# Reading an antibody interface with aprataxin-like protein

The target is the HIT domain of *Schizosaccharomyces pombe* aprataxin-like protein: LKVYIESPESYKNVIYYDDDVVLVRDMFPKSKMHLLLMTRDPHLTHVHPLEIMMKHRSLVEKLVSYVQGDLSGLIFDEARNCLSQQLTNEALCNYIKVGFHAGPSMNNLHLHIMTLDHVSPSL

The starting antibody Fv, its heavy (HC) and light (LC) chains each numbered sequentially: VH: QVQLVQSGAEVKKPGASVKVSCKAFGYNFLLFTIHWVRQAPGQGLEWVGWIYPYMGRKNYAQKFQGRVTMTRDTSISTAYMELSRLRSDDTAVYYCARDQNYTGPLDIWGQGTMVTVSS VL: DIQMTQSPSSVSASVGDRVTIACRASESVSNNLNWYQQRPGKAPQLLIYAASSLQSGVPSRFSGSGSGTDFTLTINSLQPEDFATYYCQQDGSSLFTFGGGTKLEIK

Predicted structure:
């Protein structure tokens, strides 16, 4: 994952980056859509996720803000590519989960953005 | 129908440039990387590079650095490959192909564009 | 660049035969290895991705195996439509590389 932070321009599975964040397709997806959002801040890339969550909560809030704001359109489009082009953004909210995985062994926080592949569409 | 449709055959003289187009149909052009692959007559496949349409990011094989330019026009779902300072050994069929994204294989290929470089 | 070496460069076989084609990477690509079939005058078609996963619509007589540097495409019980050229391709780095190809001809 460190290579995507340092050289995002070179990797095809990077679907978005700016000076602050990088969004990548997970190379080992656990669902039809599986994205990782990470900070590029050099002060935080060596820091364990548990420390970030305790001491750098503004980063957590920033990552969530990207998902809910600037990247929401891209995330919905990616989800439609992985599920169905006929789904509205409203419907897609029922199939997308955002969170952290327990016990990461690597530094830097990974915000996981994934489809819920076994959930039927609601009535 | 998901498909890639390329521009027609080109005949060029050494030293000229060629620009091949690749128009995408039936899928979200912005979110799938497009690769360019060439094949000289009787020879194998040779990777030229890729372009990611959403951001326009590109990566080229070392052999083509400085001579190839990949671009796209997102309003018409079209990718382009331009090769300059053509030589006779650039004579080949040039394919565009769509990256499947997660596992990385090229799942949809264009029909190919023959580029002939001769005096 | 990662170099991909295919062997043999050509093979003659009969309908019903089992054929094995090898592909070797100059450095580990993990399971990031794909196989393509190209019939004369046609664009390549994807057969196998991630070393061993069969692309949708590909007959089960095709199989892939291997990891790291050594990979194999196997065709069990050759059919007439299988006479084509086969390419391996690595996608384990930011740059992509094809093998030189293996032409499968009717004996």
């Amino acid at each position: 994952l460190k290579v995507y932070i340092e050289s995002p321009e070179s990797y095809k599975n990077v679907i978005y980056y700016d000076d602050d964040v990088v969004l990548v397709r997970d190379m080992f997806p656990k669902s039809k859509m599986h994205l990782l959002l990470m900070t590029r801040d050099p002060h935080l890339t060596h820091v364990h996720p548990l420390e970030i969550m305790m001491k750098h909560r503004s980063l957590v809030e920033k990552l969530v803000s990207y998902v809910q704001g600037d990247l929401s359109g891209l995330i919905f489009d990616e989800a439609r590519n992985c599920l169905s082009q006929q789904l509205t953004n409203e419907a897609l909210c029922n199939y997308i989960k955002v969170g952290f995985h327990a016990g990461p062994s690597m530094n830097n926080l990974h915000l996981h953005i994934m489809t819920l592949d076994h959930v039927s569409p609601s009535l | 129908q998901v498909q890639l449709v390329q521009s027609g055959a080109e005949v060029k003289k050494p030293g000229a440039s060629v620009k091949v187009s690749c128009k995408a149909f039936g899928y979200n052009f912005l979110l799938f990387t497009i690769h360019w692959v060439r094949q000289a007559p009787g020879q194998g496949l040779e990777w030229v590079g890729w372009i990611y349409p959403y951001m326009g990011r590109k990566n080229y094989a070392q052999k083509f650095q400085g001579r190839v330019t990949m671009t796209r026009d997102t309003s018409i779902s079209t990718a382009y490959m331009e090769l300059s300072r053509l030589r006779s050994d650039d004579t080949a069929v040039y394919y565009c192909a769509r990256d499947q994204n997660y596992t990385g294989p090229l799942d949809i290929w264009g029909q190919g564009t023959m580029v002939t470089v001769s005096s | 660049d990662i170099q991909m070496t295919q062997s043999p460069s050509s093979v003659s076989a009969s309908v019903g035969d089992r054929v094995t084609i090898a592909c070797r990477a100059s450095e580990s690509v993990s399971n990031n290895l794909n196989w393509y079939q190209q019939r004369p005058g046609k664009a390549p078609q994807l057969l196998i991705y991630a070393a061993s996963s069969l692309q949708s619509g590909v007959p089960s007589r095709f199989s892939g195996s291997g990891s790291g540097t050594d990979f194999t495409l196997t065709i069990n019980s050759l059919q007439p439509e299988d006479f084509a050229t086969y390419y391996c391709q690595q996608d384990g780095s930011s740059l992509f590389t094809f093998g030189g190809g293996t032409k499968l001809e009717i004996k």

Every structure and binding outcome here is predicted, not measured.

## 1. HC Asn28

What is the expected affinity change with threonine in place of HC Asn28? A large decrease. The asparagine only grazes target Asp77 and Asn81, yet the mutant cannot be placed reliably on the target. Such faint contacts do not explain the loss. The starting design remains the template, our best so far.

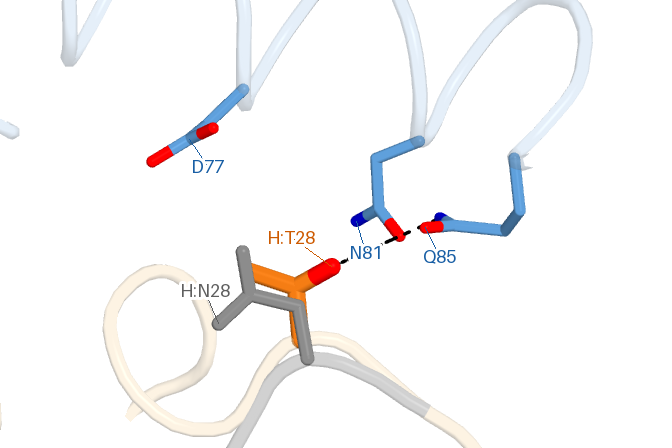
Threonine (orange) in place of HC Asn28 (gray), with target Asp77, Asn81 and Gln85 (blue). Here and below, any dashes link polar atoms that lie close in one sampled model; a bond that most other predictions lack is treated as absent in the text.

## 2. HC Arg57 and LC Phe96

Do asparagine in place of HC Arg57 and tyrosine in place of LC Phe96 make the binder stickier? Yes, far stickier, by prediction.

Arginine hydrogen-bonds to the target backbone at Glu9, Tyr11 and Val14; of these bonds, asparagine keeps only the one to Glu9. Tyrosine lies against target Lys12 as phenylalanine does but adds a hydrogen bond, and LC Ser94 trades contact with target Ser10 for a bond to the Lys12 backbone. Better polar pairing around that lysine may help, though neither change is tested alone. Both enter the template.

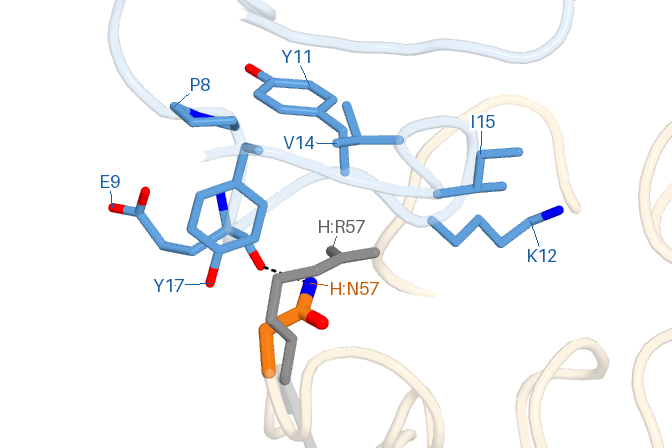
Asparagine in place of HC Arg57, with target Glu9, Tyr11, Val14 and Tyr17.

## 3. HC Asn28

Would you expect glycine in place of HC Asn28 to give a better or a worse binder? Neither; predicted binding stays comparable, and the template stands. Glycine brushes target Asn81 and Gln85 instead of Asp77 and Asn81. Since the side chain seems dispensable, threonine's trouble may lie in its branched shape.

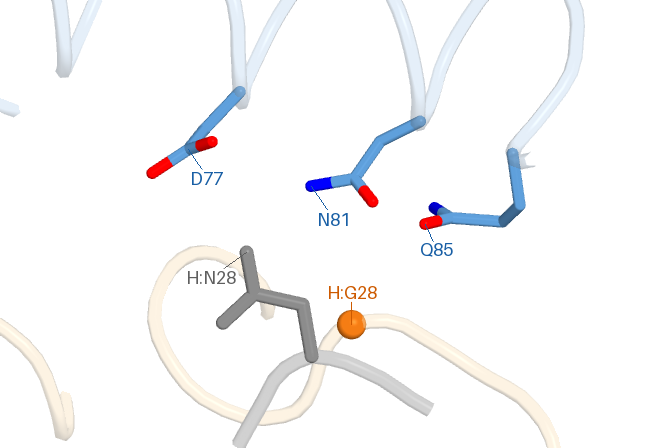
Glycine in place of HC Asn28, with target Asp77, Asn81 and Gln85.

## 4. HC Phe32

With histidine in place of HC Phe32, how does the mutant compare with the template? It is predicted to bind slightly better. Phenylalanine rests against Asn81 on a target helix, whereas histidine hydrogen-bonds to it, and HC Leu31 now contacts that asparagine too. A polar ring plausibly suits the amide better. Histidine is carried forward.

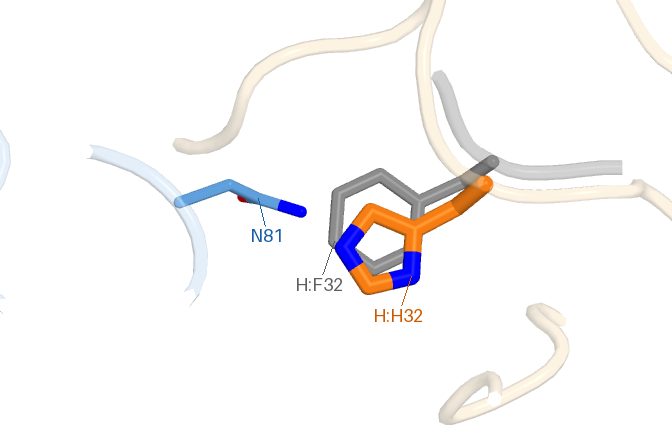
Histidine in place of HC Phe32, with target Asn81.

## 5. HC Asp99 and LC Ser30

Suppose we have glutamate in place of HC Asp99 and aspartate in place of LC Ser30. What happens to binding? It is expected to weaken slightly. Glutamate keeps the salt bridge to target Lys12 but loses aspartate's close packing there, perhaps through its extra length. LC position 30 has no consistent target contact either way. Neither change is kept.

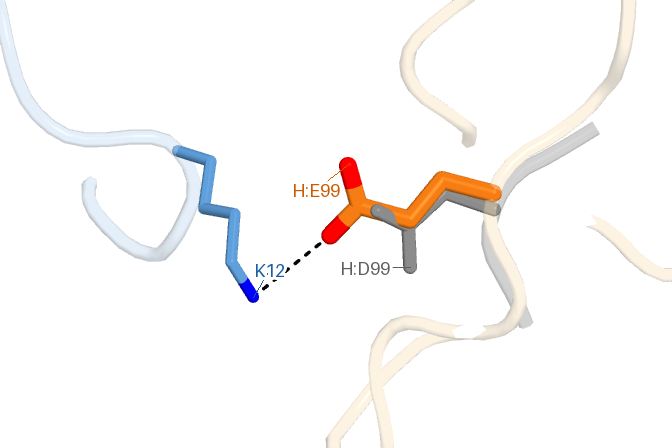
Glutamate in place of HC Asp99, with target Lys12.

## 6. HC Tyr102 and LC Ser94

Would histidine in place of HC Tyr102, with phenylalanine in place of LC Ser94, be expected to raise or lower binding? Lower it, most likely, so the template stays.

Tyrosine lies against target Arg25 and Pro29 and bonds to the His34 backbone; the shorter histidine meets target Cys82 instead. Phenylalanine covers target Tyr11, Lys12 and Asn13 but lacks serine's bond to the Lys12 backbone. HC Asn101 also loses its bond to target Arg25. Either change could be responsible.

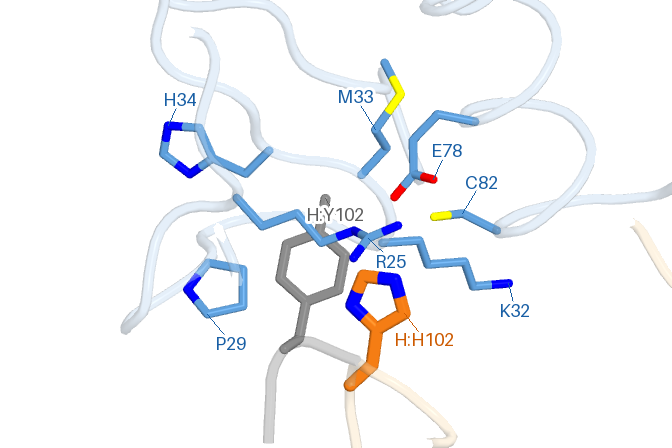
Histidine in place of HC Tyr102, with target Arg25, Pro29, His34 and Cys82.

## 7. HC Asn59 and Asp99

What should happen to affinity with serine in place of HC Asn59 and glutamate in place of HC Asp99? A slight predicted decrease. Serine, perhaps too short, drops asparagine's hydrogen bond to the target Ser10 backbone. Glutamate again pairs with the charge of target Lys12 without packing against it. The template is unchanged.

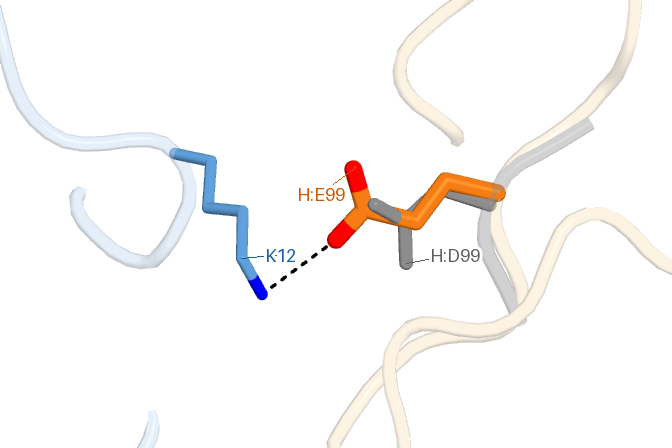
Glutamate in place of HC Asp99, with target Lys12.

## 8. HC His35

Does asparagine in place of HC His35 make the binder stickier? No, it is modelled as less sticky and is set aside. Histidine only skims target Lys12, but with asparagine there, HC Asp99 loses both its packing and its salt bridge with the lysine, which pairs with LC Asp91 instead. The bond from HC Asn101 to target Arg25 also goes. Histidine may therefore organize the site that holds the lysine.

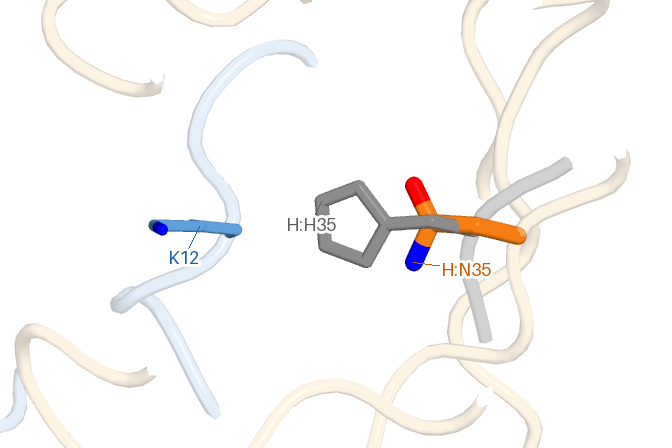
Asparagine in place of HC His35, with target Lys12.

## 9. HC Leu31 and Asn57

Is the binder better or worse with glutamine in place of HC Leu31 and valine in place of HC Asn57? Far worse, by prediction, and the template holds. Leucine sits against target Asp77, Glu78 and Asn81, while asparagine bonds to the target Glu9 backbone, which valine's side chain cannot do. The mutant yields no trustworthy complex, so we cannot tell which contacts give way.

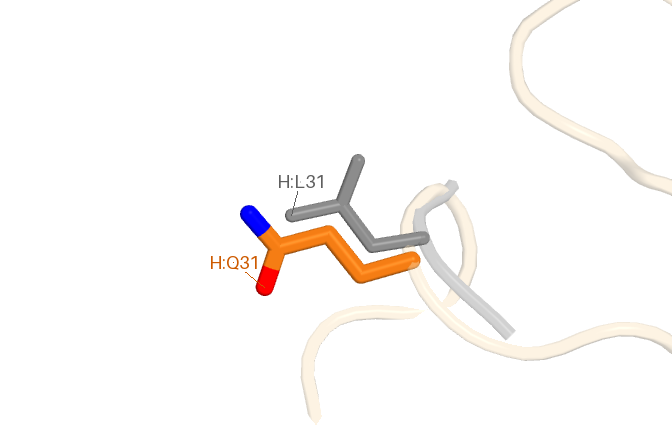
Glutamine in place of HC Leu31, with the earlier binder overlaid on the new pose and no target residue drawn.

## 10. LC Ser30 and Asp91

Given aspartate in place of LC Ser30 and serine in place of LC Asp91, how does binding compare with the template's? It is computed to be slightly better, and both changes are kept. The new aspartate just reaches target Phe28, whereas the old serine has no lasting contact. Neither residue at LC position 91 steadily engages the target. These contacts leave the gain unexplained.

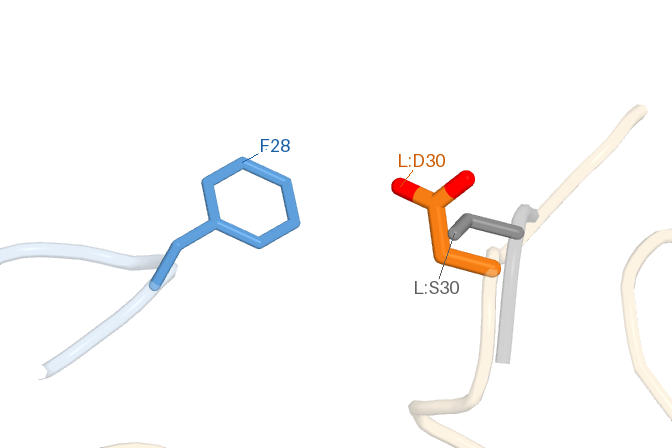
Aspartate in place of LC Ser30, with target Phe28.

## 11. HC His32 and LC Ser93

Imagine asparagine in place of HC His32 and threonine in place of LC Ser93. What becomes of binding? Little change is predicted, and neither is adopted. Asparagine preserves the hydrogen bond to target Asn81, suggesting that the bond matters more than the ring. LC position 93 has no stable target contact before or after.

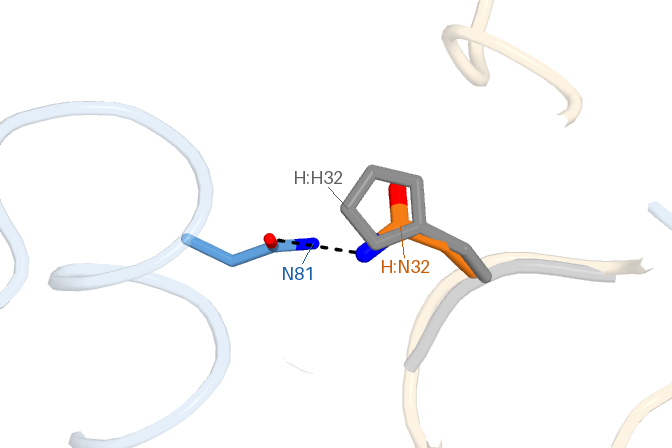
Asparagine in place of HC His32, with target Asn81.

## 12. HC His32 and Asn57

Should tyrosine in place of HC His32 and threonine in place of HC Asn57 raise or lower binding? Lower it, the prediction says. Tyrosine still touches target Asn81 and threonine still touches target Glu9, now with Tyr17, but each loses its predecessor's hydrogen bond. Trading those bonds for packing seems unhelpful, though we cannot divide the blame. We keep the template.

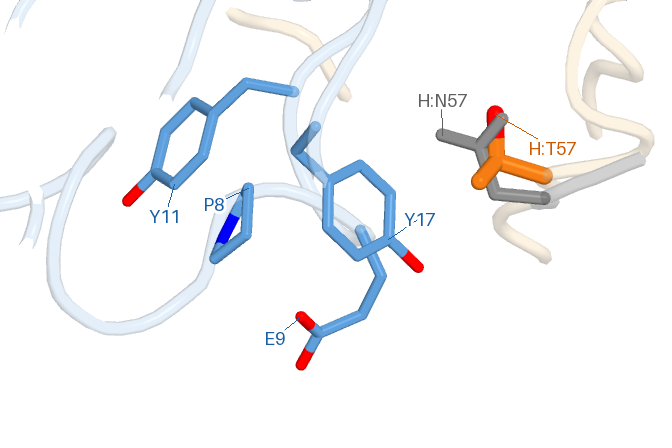
Threonine in place of HC Asn57, with target Pro8, Glu9, Tyr11 and Tyr17.

## 13. HC Asp99

What affinity change do you expect from glutamate in place of HC Asp99 on its own? A decrease is predicted, so aspartate stays. This time both the salt bridge and the packing with target Lys12 survive, leaving no obvious local cause, although LC Ser94 loses contact with target Tyr11. All the glutamate mutants fare worse, which suggests that the longer acid fits this site less comfortably.

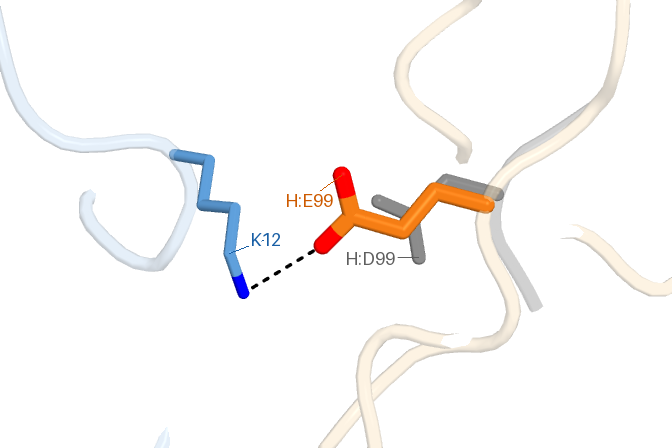
Glutamate in place of HC Asp99, with target Lys12.

## 14. HC Trp50 and Tyr54

Is the binder stickier with leucine in place of HC Trp50 and tryptophan in place of HC Tyr54? No, it is predicted to be far less sticky, and both are dropped. In the template, tryptophan spans target Ser10, Tyr11 and Lys12, and tyrosine leans on target Leu74. Leucine may cover too little, or the new tryptophan may be too bulky; with no dependable model of the complex, both remain guesses.

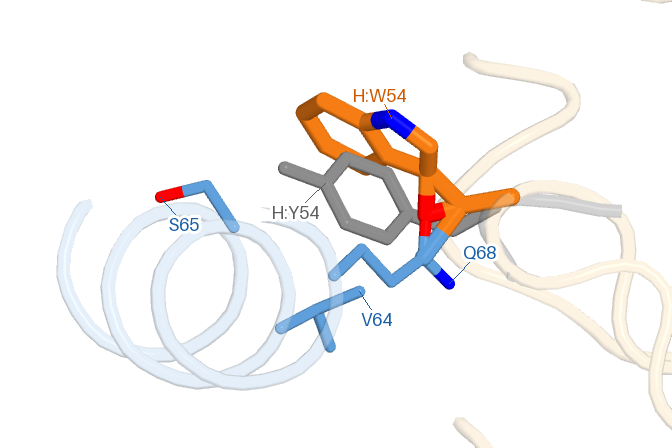
Tryptophan in place of HC Tyr54, with the earlier binder overlaid on the new pose and target Val64, Ser65 and Gln68 drawn.

## 15. HC Leu31 and His32

Do glutamine in place of HC Leu31 and tyrosine in place of HC His32 make a better or a worse binder? A worse one, as computed, and neither is retained. Glutamine keeps leucine's backbone bond to target Arg25 and its contact with Asp77. It gains a hydrogen bond to target Glu78 but gives up packing against Glu78 and Asn81. Tyrosine again forfeits the bond to target Asn81. Either loss could matter.

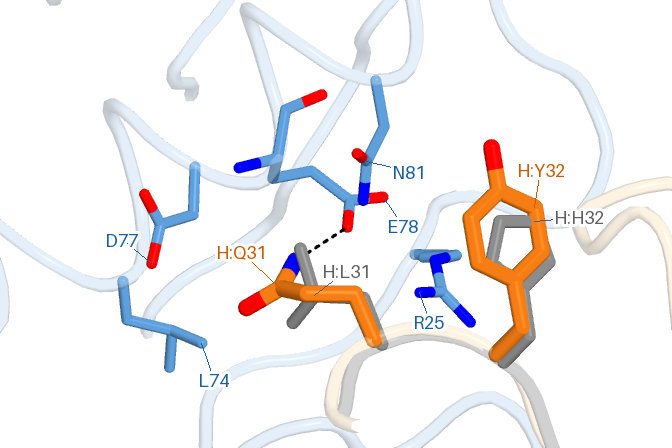
Glutamine in place of HC Leu31 and tyrosine in place of HC His32, with target Arg25, Leu74, Asp77, Glu78 and Asn81.

## What does this target want?

The best design overall is mutant 10: VH: QVQLVQSGAEVKKPGASVKVSCKAFGYNFLLHTIHWVRQAPGQGLEWVGWIYPYMGNKNYAQKFQGRVTMTRDTSISTAYMELSRLRSDDTAVYYCARDQNYTGPLDIWGQGTMVTVSS VL: DIQMTQSPSSVSASVGDRVTIACRASESVDNNLNWYQQRPGKAPQLLIYAASSLQSGVPSRFSGSGSGTDFTLTINSLQPEDFATYYCQQSGSSLYTFGGGTKLEIK

It carries HC His32 and Asn57 with LC Asp30, Ser91 and Tyr96, and is predicted to bind far better than the start, with a confidently modelled interface.

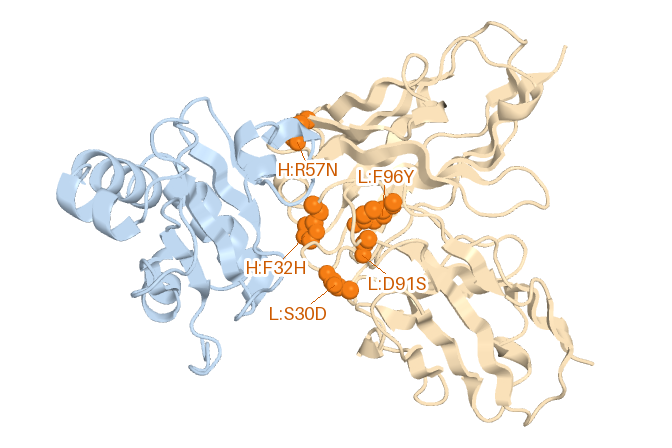
The whole final complex, with the target pale blue, the binder pale orange and side chains that differ from the start as orange spheres.

The predictions favor surrounding target Lys12 with a short acid at HC 99, tryptophan at HC 50, tyrosine at LC 96 and serine at LC 94, with HC His35 nearby. Along the target helix bearing Asp77, Glu78 and Asn81, they favor leucine at HC 31 and a compact hydrogen-bonding residue, histidine or asparagine, at HC 32.

The best design also bonds to the target backbone through HC Tyr52, Asn57, Asn59 and Tyr102, while HC Asn101 holds target Arg25 and HC Tyr54 and Met55 supply packing. Many of these preferences rest on paired changes, and HC positions 52, 55 and 101 are never varied.

The predictions argue against threonine at HC 28, asparagine at HC 35 and glutamate at HC 99. Less certainly, they discourage glutamine at HC 31, tyrosine at HC 32, valine or threonine at HC 57, and smaller residues at HC 50, 59 and 102.